The target is Toxin, from the PVC group; the sequence shown may be one domain of it.

Target sequence: MKKVFDWNNAKNKKLIKERHISFEAVVSLIESGNIIALVTGKGKYAHQKQFIVELNRYIYVIPFVEDEKKIFLKTIIPSRRLTKKFLSGGTGHEKI

Starting nanobody, numbered sequentially along the chain: QVQLQESGGGLVQAGGSLRLTCALSERTFQMGVNGWFRQPPGKEREFVASLFVWDGRTHYTDSVKGRFTISRDNAENTLYLQMNSLKTEDTAVYYCAAGYSRGSRSSSGYLYWGQGTQVTVSS

Modelled complex:
Amino acid sequence: MKKVFDWNNAKNKKLIKERHISFEAVVSLIESGNIIALVTGKGKYAHQKQFIVELNRYIYVIPFVEDEKKIFLKTIIPSRRLTKKFLSGGTGHEKI
Amino acid sequence: QVQLQESGGGLVQAGGSLRLTCALSERTFQMGVNGWFRQPPGKEREFVASLFVWDGRTHYTDSVKGRFTISRDNAENTLYLQMNSLKTEDTAVYYCAAGYSRGSRSSSGYLYWGQGTQVTVSS
């Protein structure tokens, strides 16, 4: 299954300017399978999903919605809490 | 909290089939990769198969290619390992695990593990 990624172009320009990260960079991670986790909303919010990804040793949350053909990315949110959870406290993923 | 529990292990004759099941307790938070590992008697735990949760891509160790199939039922939040054409060399404790794609063929890429289920293949 391959869906088309989409986003608001003005939002992307703002993210690049203010946070130095783009939807294109995030899509590259997702398409290569480099996803930390997928989060689904609870109950009536089950359509509200989030990609959790790592980029440059920091964790980002990418809220999105999808239909059968498209994935619409809403924004890119840096997460200090998840960075601490997955990158500084996670000893099991650093060696075999 | 992510918890994994294997079932479906047992004694089976060579040439037979067995399906392992792994129940994942958390439905709203899914790690990016699910995997199966095994520990043969007297040996270290080794990679068997992995599945990328987002796109369904799979990888297998060479010795099980064509015989084993990893799959996932998203509605049941369940991971499977279908094992066909079993050999005595497949005898091991089998573990399911959840992690993320970096290191998906290495145990170090997996954060959550089940307790294991014994598979014994008799000649």
């Amino acid at each position: 299954m391959k869906k088309v990624f989409d986003w608001n172009n003005a939002k992307n320009k703002k993210l690049i300017k203010e946070r130095h990260i783009s939807f294109e960079a995030v899509v590259s991670l997702i398409e290569s399978g480099n996803i930390i986790a997928l989060v689904t909303g609870k109950g009536k919010y089950a359509h509200q999903k989030q990609f959790i990804v790592e980029l440059n040793r920091y964790i980002y949350v990418i809220p999105f919605v999808e239909d059968e053909k498209k994935i619409f990315l809403k924004t890119i949110i840096p997460s200090r809490r998840l960075t601490k959870k997955f990158l500084s406290g996670g000893t099991g993923h650093e060696k075999i | 909290q992510v918890q994994l529990q294997e079932s479906g292990g047992g004694l089976v004759q060579a040439g037979g089939s067995l399906r392992l099941t792994c129940a994942l307790s958390e439905r709203t938070f899914q790690m990016g990769v699910n995997g199966w590992f095994r520990q043969p008697p007297g040996k270290e735990r080794e990679f068997v198969a992995s599945l990328f949760v987002w796109d369904g891509r799979t990888h297998y160790t060479d010795s099980v290619k064509g015989r084993f199939t990893i799959s996932r039922d998203n509605a049941e939040n369940t991971l499977y390992l279908q094992m066909n054409s079993l050999k005595t060399e497949d005898t091991a404790v089998y573990y399911c695990a959840a992690g993320y794609s970096r290191g998906s063929r290495s145990s170090s890429g997996y954060l959550y593990w089940g307790q294991g289920t014994q598979v014994t293949v008799s000649s």

Every structure and every binding outcome here is computed from modeled complexes of the two proteins, and none has been measured.

The first design is R57Y/R102S, with one swap in CDR2 and one in CDR3. In the starting nanobody, the R57 side chain hydrogen-bonds to the backbone of target E31 and rests against S32, while R102 forms a salt bridge with target E54. Predicted affinity decreases sharply, and the starting nanobody remains the working design. The model gives no trustworthy placement for the pair, so new contacts can't be read. Serine carries no charge to pair with E54, which may contribute, but the two swaps aren't separated.

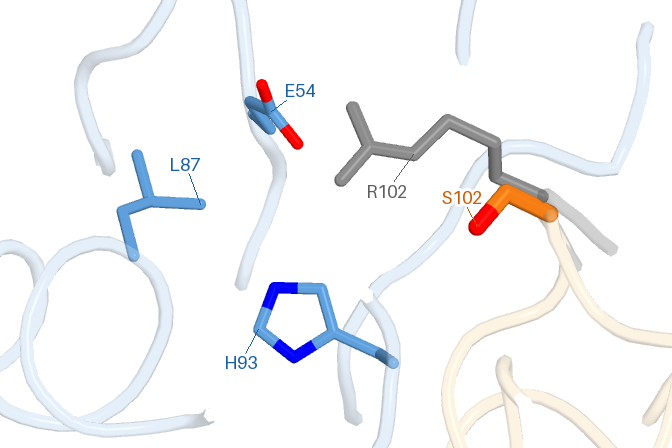
R102S, with the old side chain in gray, the new one in orange and target residues E54, L87 and H93 in blue, laid onto the earlier design's pose. The close-ups each come from a single predicted structure, whose polar contacts are dashed; the text follows the consensus of the predictions, so the two can differ.

Next comes S107H/S108L, both in CDR3. S107 has no lasting contact with the target, and S108 only grazes G92 and E94. Predicted affinity is essentially unchanged, so the swaps aren't carried forward. H107 still finds no partner, and L108 makes only a light touch on H93. With so little contact before or after, a flat result is unsurprising.

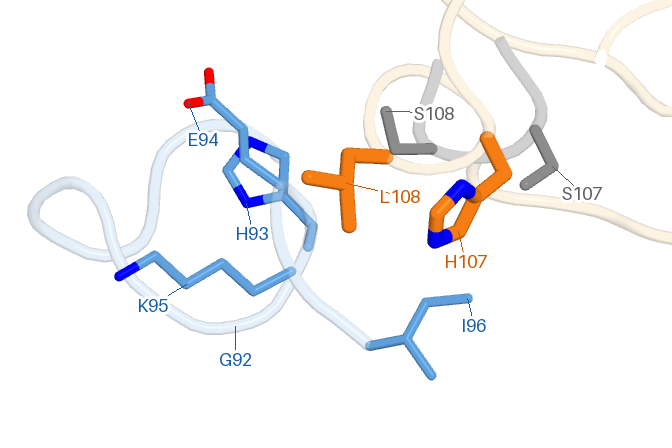
S107H and S108L near target residues G92, H93 and E94.

T28L/F29M changes two neighbors in CDR1. The backbone of T28 hydrogen-bonds to the backbone of target T40, and the F29 ring sits against A37, V39 and F86. The pair is computed to be strongly unfavorable, and the working design stays as it was. Its pose is too uncertain to show which contacts survive. Methionine is greasy but lacks an aromatic ring, a possible factor, though leucine at 28 could equally be responsible.

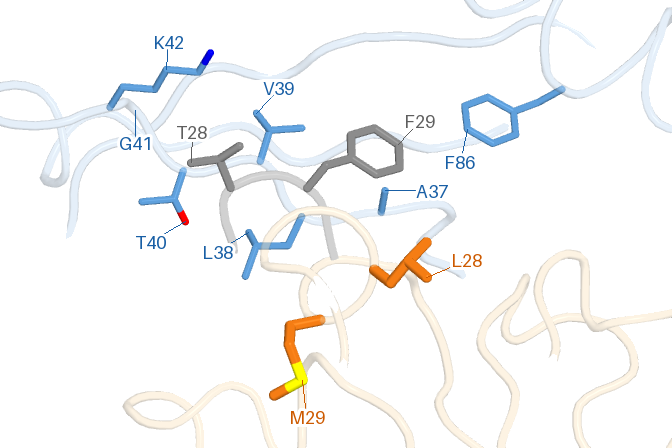
T28L and F29M laid onto the earlier design's pose, with target residues A37, V39, T40 and F86.

T28N/Y100R pairs a CDR1 swap with one in CDR3. T28 offers its backbone bond to T40, and Y100 lies against target I36 and H93. This design comes out ahead in the prediction and becomes the working design. N28 keeps the backbone bond, while its side chain adds hydrogen bonds to the backbone of T40 and G41 and rests on K42. R100 stays on I36, forms a salt bridge with E54 and hydrogen-bonds to the backbone of F86. The added polar and charged contacts probably help, but the gain can't be divided between the swaps.

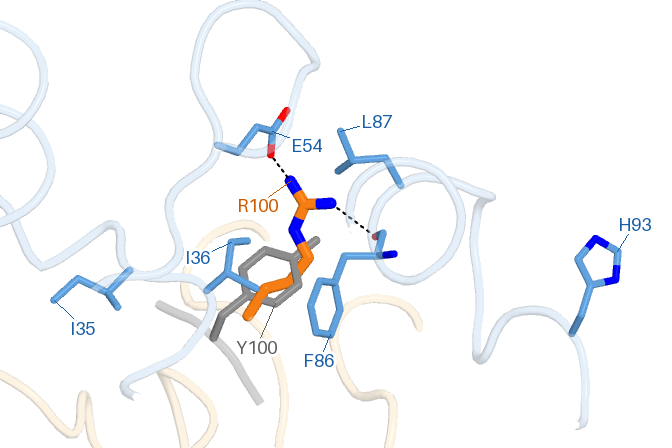
Y100R near target residues I36, E54, F86 and H93.

F29Q/R100I starts from that new working design. F29 covers A37, V39 and F86; R100 holds E54, the F86 backbone and I36. Predicted affinity is lower, and both swaps are dropped. Q29 makes only faint contact with L38, V39 and F86, and I100 keeps just I36. Y112 gains a hydrogen bond to K85, but F52 leaves G33 and S101 loses its bond to the G33 backbone. Isoleucine can't replace arginine's charge opposite E54, a likely part of the loss, with the polar Q29 as another candidate.

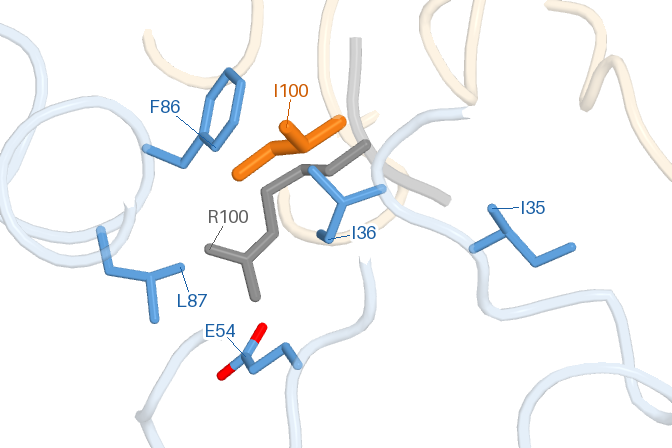
R100I near target residues I36, E54 and F86.

W54F is a single swap in CDR2. The large W54 ring system lies across target I30, I35, F51 and I71. The prediction calls it a tie, so tryptophan stays. F54 keeps only the contact with I35. The lost contacts appear to cost little in this setting, perhaps because the smaller aromatic ring still covers I35.

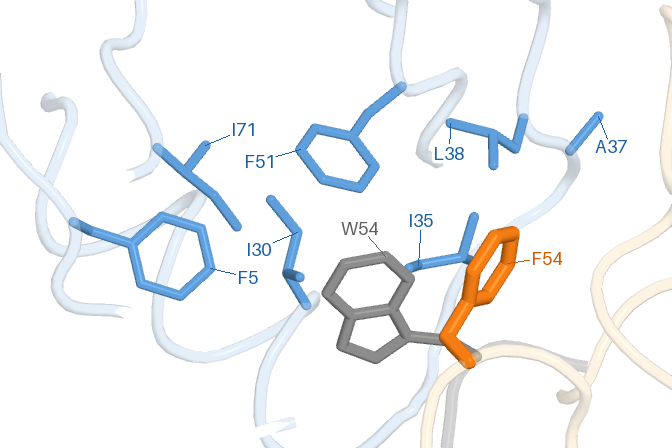
W54F near target residues I30, I35, F51 and I71.

Q30Y/R100V returns to position 100 and adds a CDR1 swap. Q30 makes a backbone-to-backbone hydrogen bond with target L38, and R100 has its contacts with E54, F86 and I36. The pair is predicted to diminish binding, and the working design is kept. Y30 retains the backbone bond and lies against L38 and T40, while V100 touches only I36. N28 trades its side-chain bond to the T40 backbone for one to T40's side chain. As with I100, the missing positive charge near E54 is a reasonable explanation, though Y30 could also contribute.

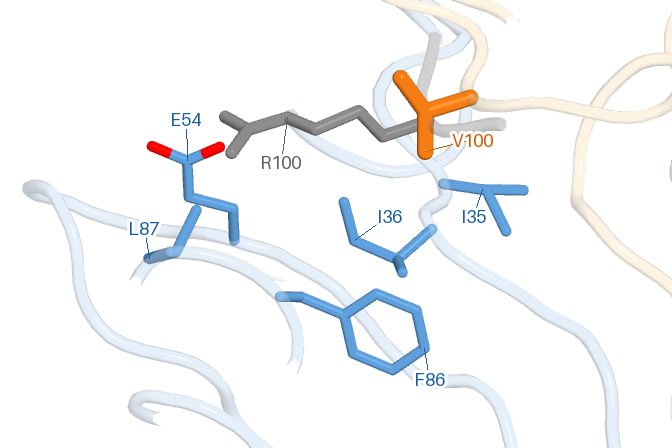
R100V near target residues I36, E54 and F86.

D55L/Y112K joins a CDR2 swap to one in CDR3. Both old residues sit at the margin: D55 brushes E31 and G33, and Y112 brushes K85. Predicted affinity decreases, so neither swap is retained. L55 gains packing against S32 and G33, but K112 has no lasting contact. Elsewhere, M31 comes away from F86 and R57 loses its hydrogen bond to the S32 backbone. Placing a lysine near the target's own K85 may cause repulsion, but L55 isn't tested alone.

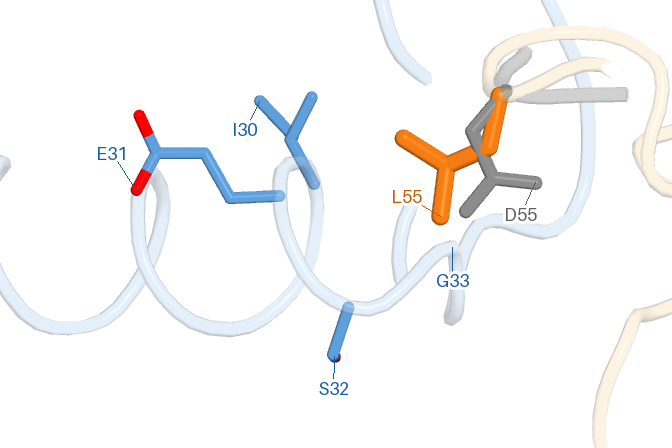
D55L near target residues E31, S32 and G33.

F52L trims a CDR2 side chain that rests on target G33. It makes no real difference to predicted affinity, and phenylalanine stays. L52 has only a slight contact with G33. Glycine offers no side chain to grip, so there may be little here for either residue to gain.

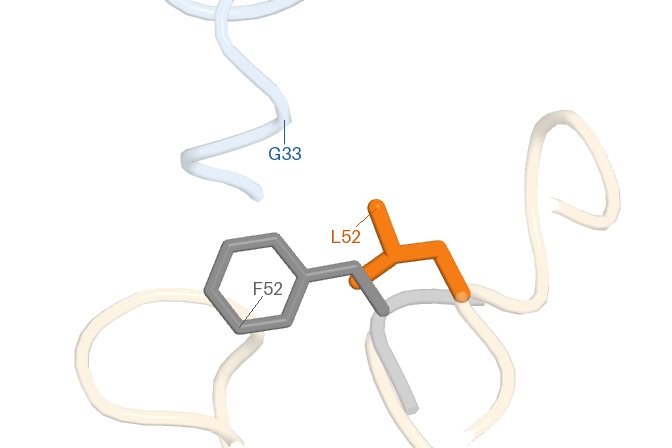
F52L near target residue G33.

G99N gives a side chain to a CDR3 glycine that makes only a slight contact with target I36. This single swap is computed to be highly unfavorable, and G99 is kept. No dependable pose emerges, and the old contact is too small to explain the size of the drop. One possibility is that the loop has no room for a side chain at this position.

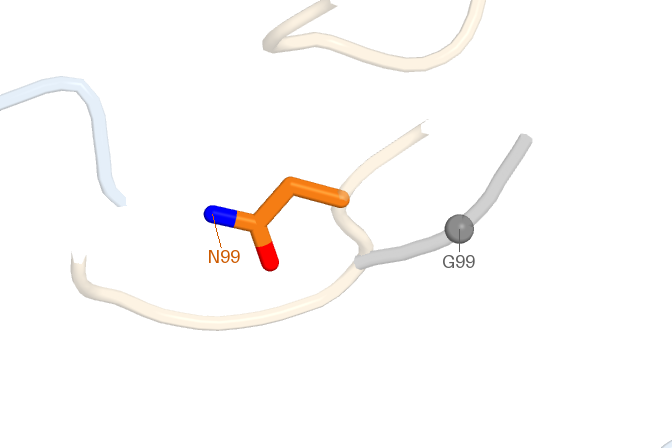
G99N, with no target residue close enough to be drawn.

F29Y/G32P alters both ends of a short CDR1 stretch. F29 covers A37, V39 and F86, while the backbone of G32 hydrogen-bonds to the backbone of I36. The design comes out behind in the prediction and is set aside. Y29 keeps all three of phenylalanine's contacts and adds K85. P32 lies against I35 and I36 but no longer makes the backbone bond. The whole pose moves: Q30 packs on L38 and bonds to T40, V53 reaches L38, and N28 loses its hydrogen bonds to T40 and G41. Proline's rigidity may disturb the loop, although Y29 can't be cleared.

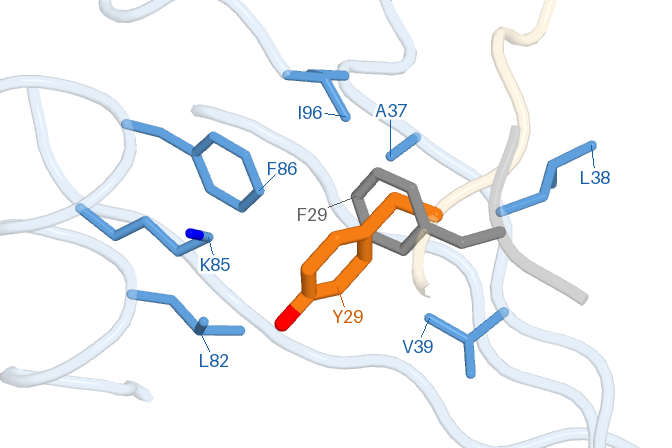
F29Y near target residues A37, V39, K85 and F86.

N28L/M31W replaces two CDR1 residues. N28 bonds to T40 through its backbone, and to the backbone of T40 and G41 through its side chain, while also resting on K42. M31 packs against F86. Predicted affinity is much lower, and both original residues remain. The modeled pose is too unsure to trace any contact. Leucine can't make asparagine's side-chain hydrogen bonds, which may matter, but the bulk of W31 is an equally open explanation.

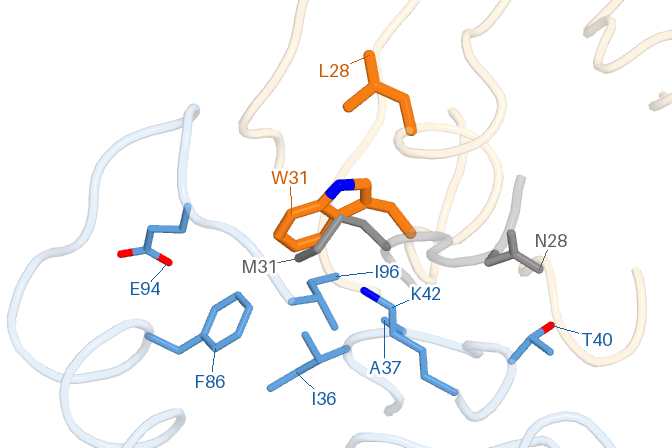
N28L and M31W near target residues T40, K42 and F86.

G32A/L111Y makes a small addition in CDR1 and a larger one in CDR3. G32 contributes its backbone bond to I36, and L111 packs against F86. The pair is predicted to boost binding and is carried forward. A32 keeps the backbone bond and also touches I35 and I36. Y111 stays on F86 and adds a side-chain hydrogen bond to its backbone. R100 now packs on E54 and Y112 bonds to K85, though F52 lets go of G33 and W54 of F51 and I71. Tyrosine's mix of ring and hydroxyl suits a spot that offers both packing and a polar partner, but A32 may share the credit.

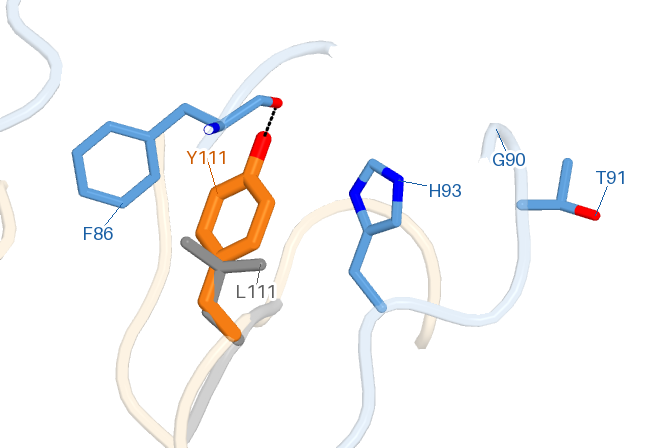
L111Y near target residues F86, T91 and H93.

G99S/S101T changes two nearby CDR3 residues. G99 grazes I36, and the S101 side chain hydrogen-bonds to the G33 backbone and to N34. Predicted affinity falls heavily, and the working design is unchanged. Again there is no reliable pose to interpret. Serine, like the asparagine tried earlier, puts a side chain where glycine has none, so crowding at 99 is a plausible cause; T101 might add to it.

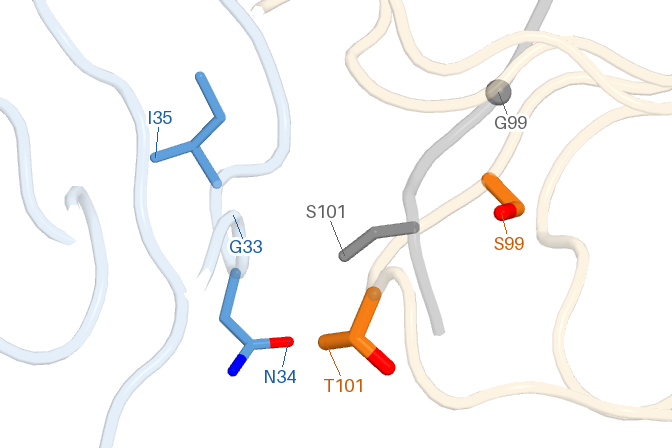
G99S and S101T laid near target residues G33, N34 and I35.

W54F is now tried again, in the background that carries A32 and Y111. Here W54 packs only on I35. This time predicted affinity increases, and the swap joins the working design. F54 keeps I35 and gains L38. The smaller ring may fit this greasy patch better in the altered setting, but the contacts don't fully explain why the same swap made no difference before.

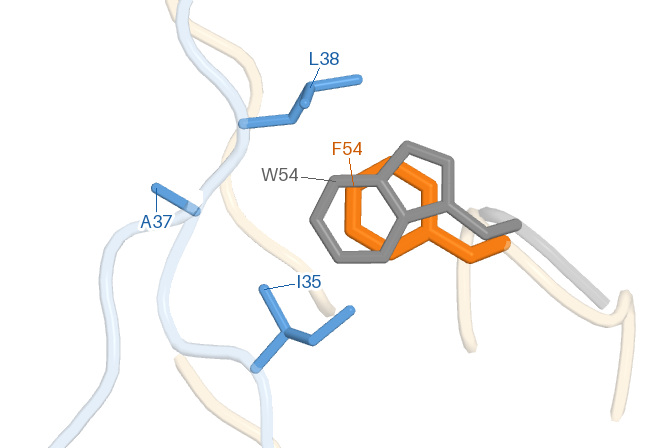
W54F near target residues I35, A37 and L38.

F29I/F52K pairs CDR1 with CDR2. F29 lies on A37, V39 and F86, whereas F52 no longer has any lasting contact. The design is computed to be unfavorable, and both phenylalanines stay. I29 holds only V39, and K52 finds nothing. The pose shifts, with M31 reaching A37, S101 bonding to the G33 backbone and N28 losing its bond to the G41 backbone. Reduced coverage at 29 is a likely cause, but the pair alone can't show it.

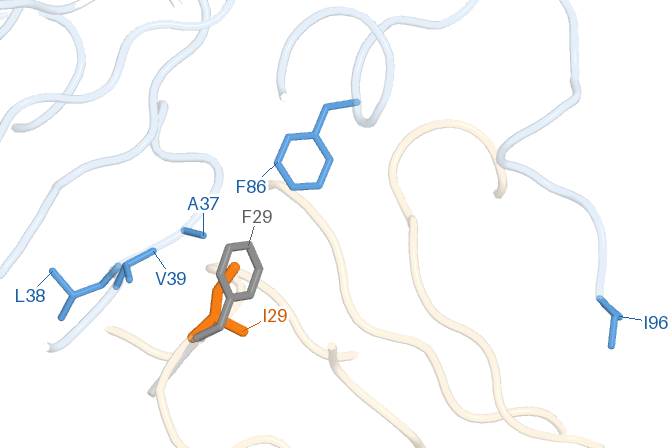
F29I, from the design that also carries F52K, near target residues A37, V39 and F86.

F29I alone separates that swap from F52K. The starting contacts are the same: A37, V39 and F86. Predicted affinity is again lower, and F29 is retained. I29 packs only on V39, and M31's new contact with A37 doesn't make up the difference. The swap is therefore unfavorable by itself, probably because isoleucine is smaller than phenylalanine and lacks its flat ring.

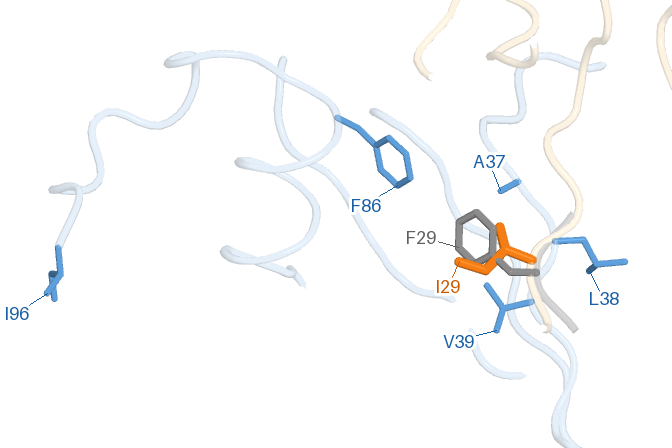
F29I as a single swap near target residues A37, V39 and F86.

Y110H/Y111L changes adjacent CDR3 tyrosines. Y110 lightly touches T91 and G92; Y111 packs on F86 and hydrogen-bonds to its backbone. The pair is predicted to weaken binding, and the tyrosines stay. H110 has no lasting contact, and L111 keeps the packing but not the hydrogen bond. F54 exchanges L38 for F51, while S101 gains bonds to G33 and I35. Leucine's lack of a polar group is a likely contributor, with H110 still a possible one.

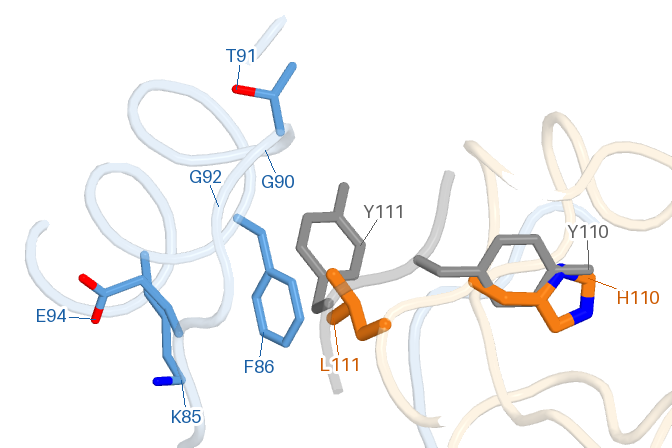
Y110H and Y111L near target residues F86, T91 and G92.

The best design overall is the one carrying T28N, G32A, W54F, Y100R and L111Y, and its predicted affinity is far higher than that of the starting nanobody.

Final sequence: QVQLQESGGGLVQAGGSLRLTCALSERNFQMAVNGWFRQPPGKEREFVASLFVFDGRTHYTDSVKGRFTISRDNAENTLYLQMNSLKTEDTAVYYCAAGRSRGSRSSSGYYYWGQGTQVTVSS

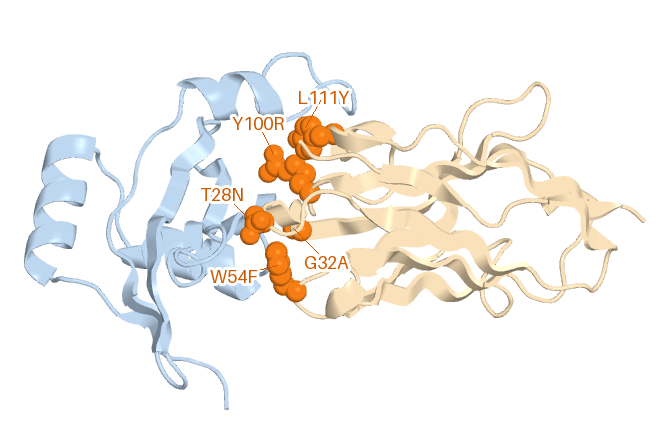
The whole final complex, with the target in pale blue, the binder in pale orange and the side chains that differ from the start as orange spheres.

For this target, the predictions favor a CDR1 that lies along I36 to T40 through backbone hydrogen bonds from binder residues 28, 30 and 32. Position 28 suits a polar side chain such as asparagine, which reaches the backbone of T40 and G41; leucine fares badly there in two designs, though never alone. Position 29 wants phenylalanine against A37, V39 and F86. Isoleucine is unfavorable by itself, and glutamine, methionine and tyrosine all appear in losing pairs. Position 32 should stay small: alanine is in a winning pair, proline in a losing one.

In CDR3, arginines at 100 and 102 both answer the negative charge of E54. Replacing either with an uncharged residue accompanies a predicted loss, always alongside another swap. Tyrosine at 111 combines packing on F86 with a hydrogen bond to its backbone, and is a better guess than leucine. Glycine at 99 is best left alone, since asparagine by itself and serine in a pair both bring large predicted losses.

In CDR2, an aromatic residue at 54 covers I35, and phenylalanine is preferred once A32 and Y111 are present. Position 52 seems more forgiving, as do 107 and 108, so these offer freedom but little evident gain. The main things to avoid are lost charge opposite E54, a thinner side chain at 29, a side chain at 99 and, more tentatively, a lysine at 112 near K85.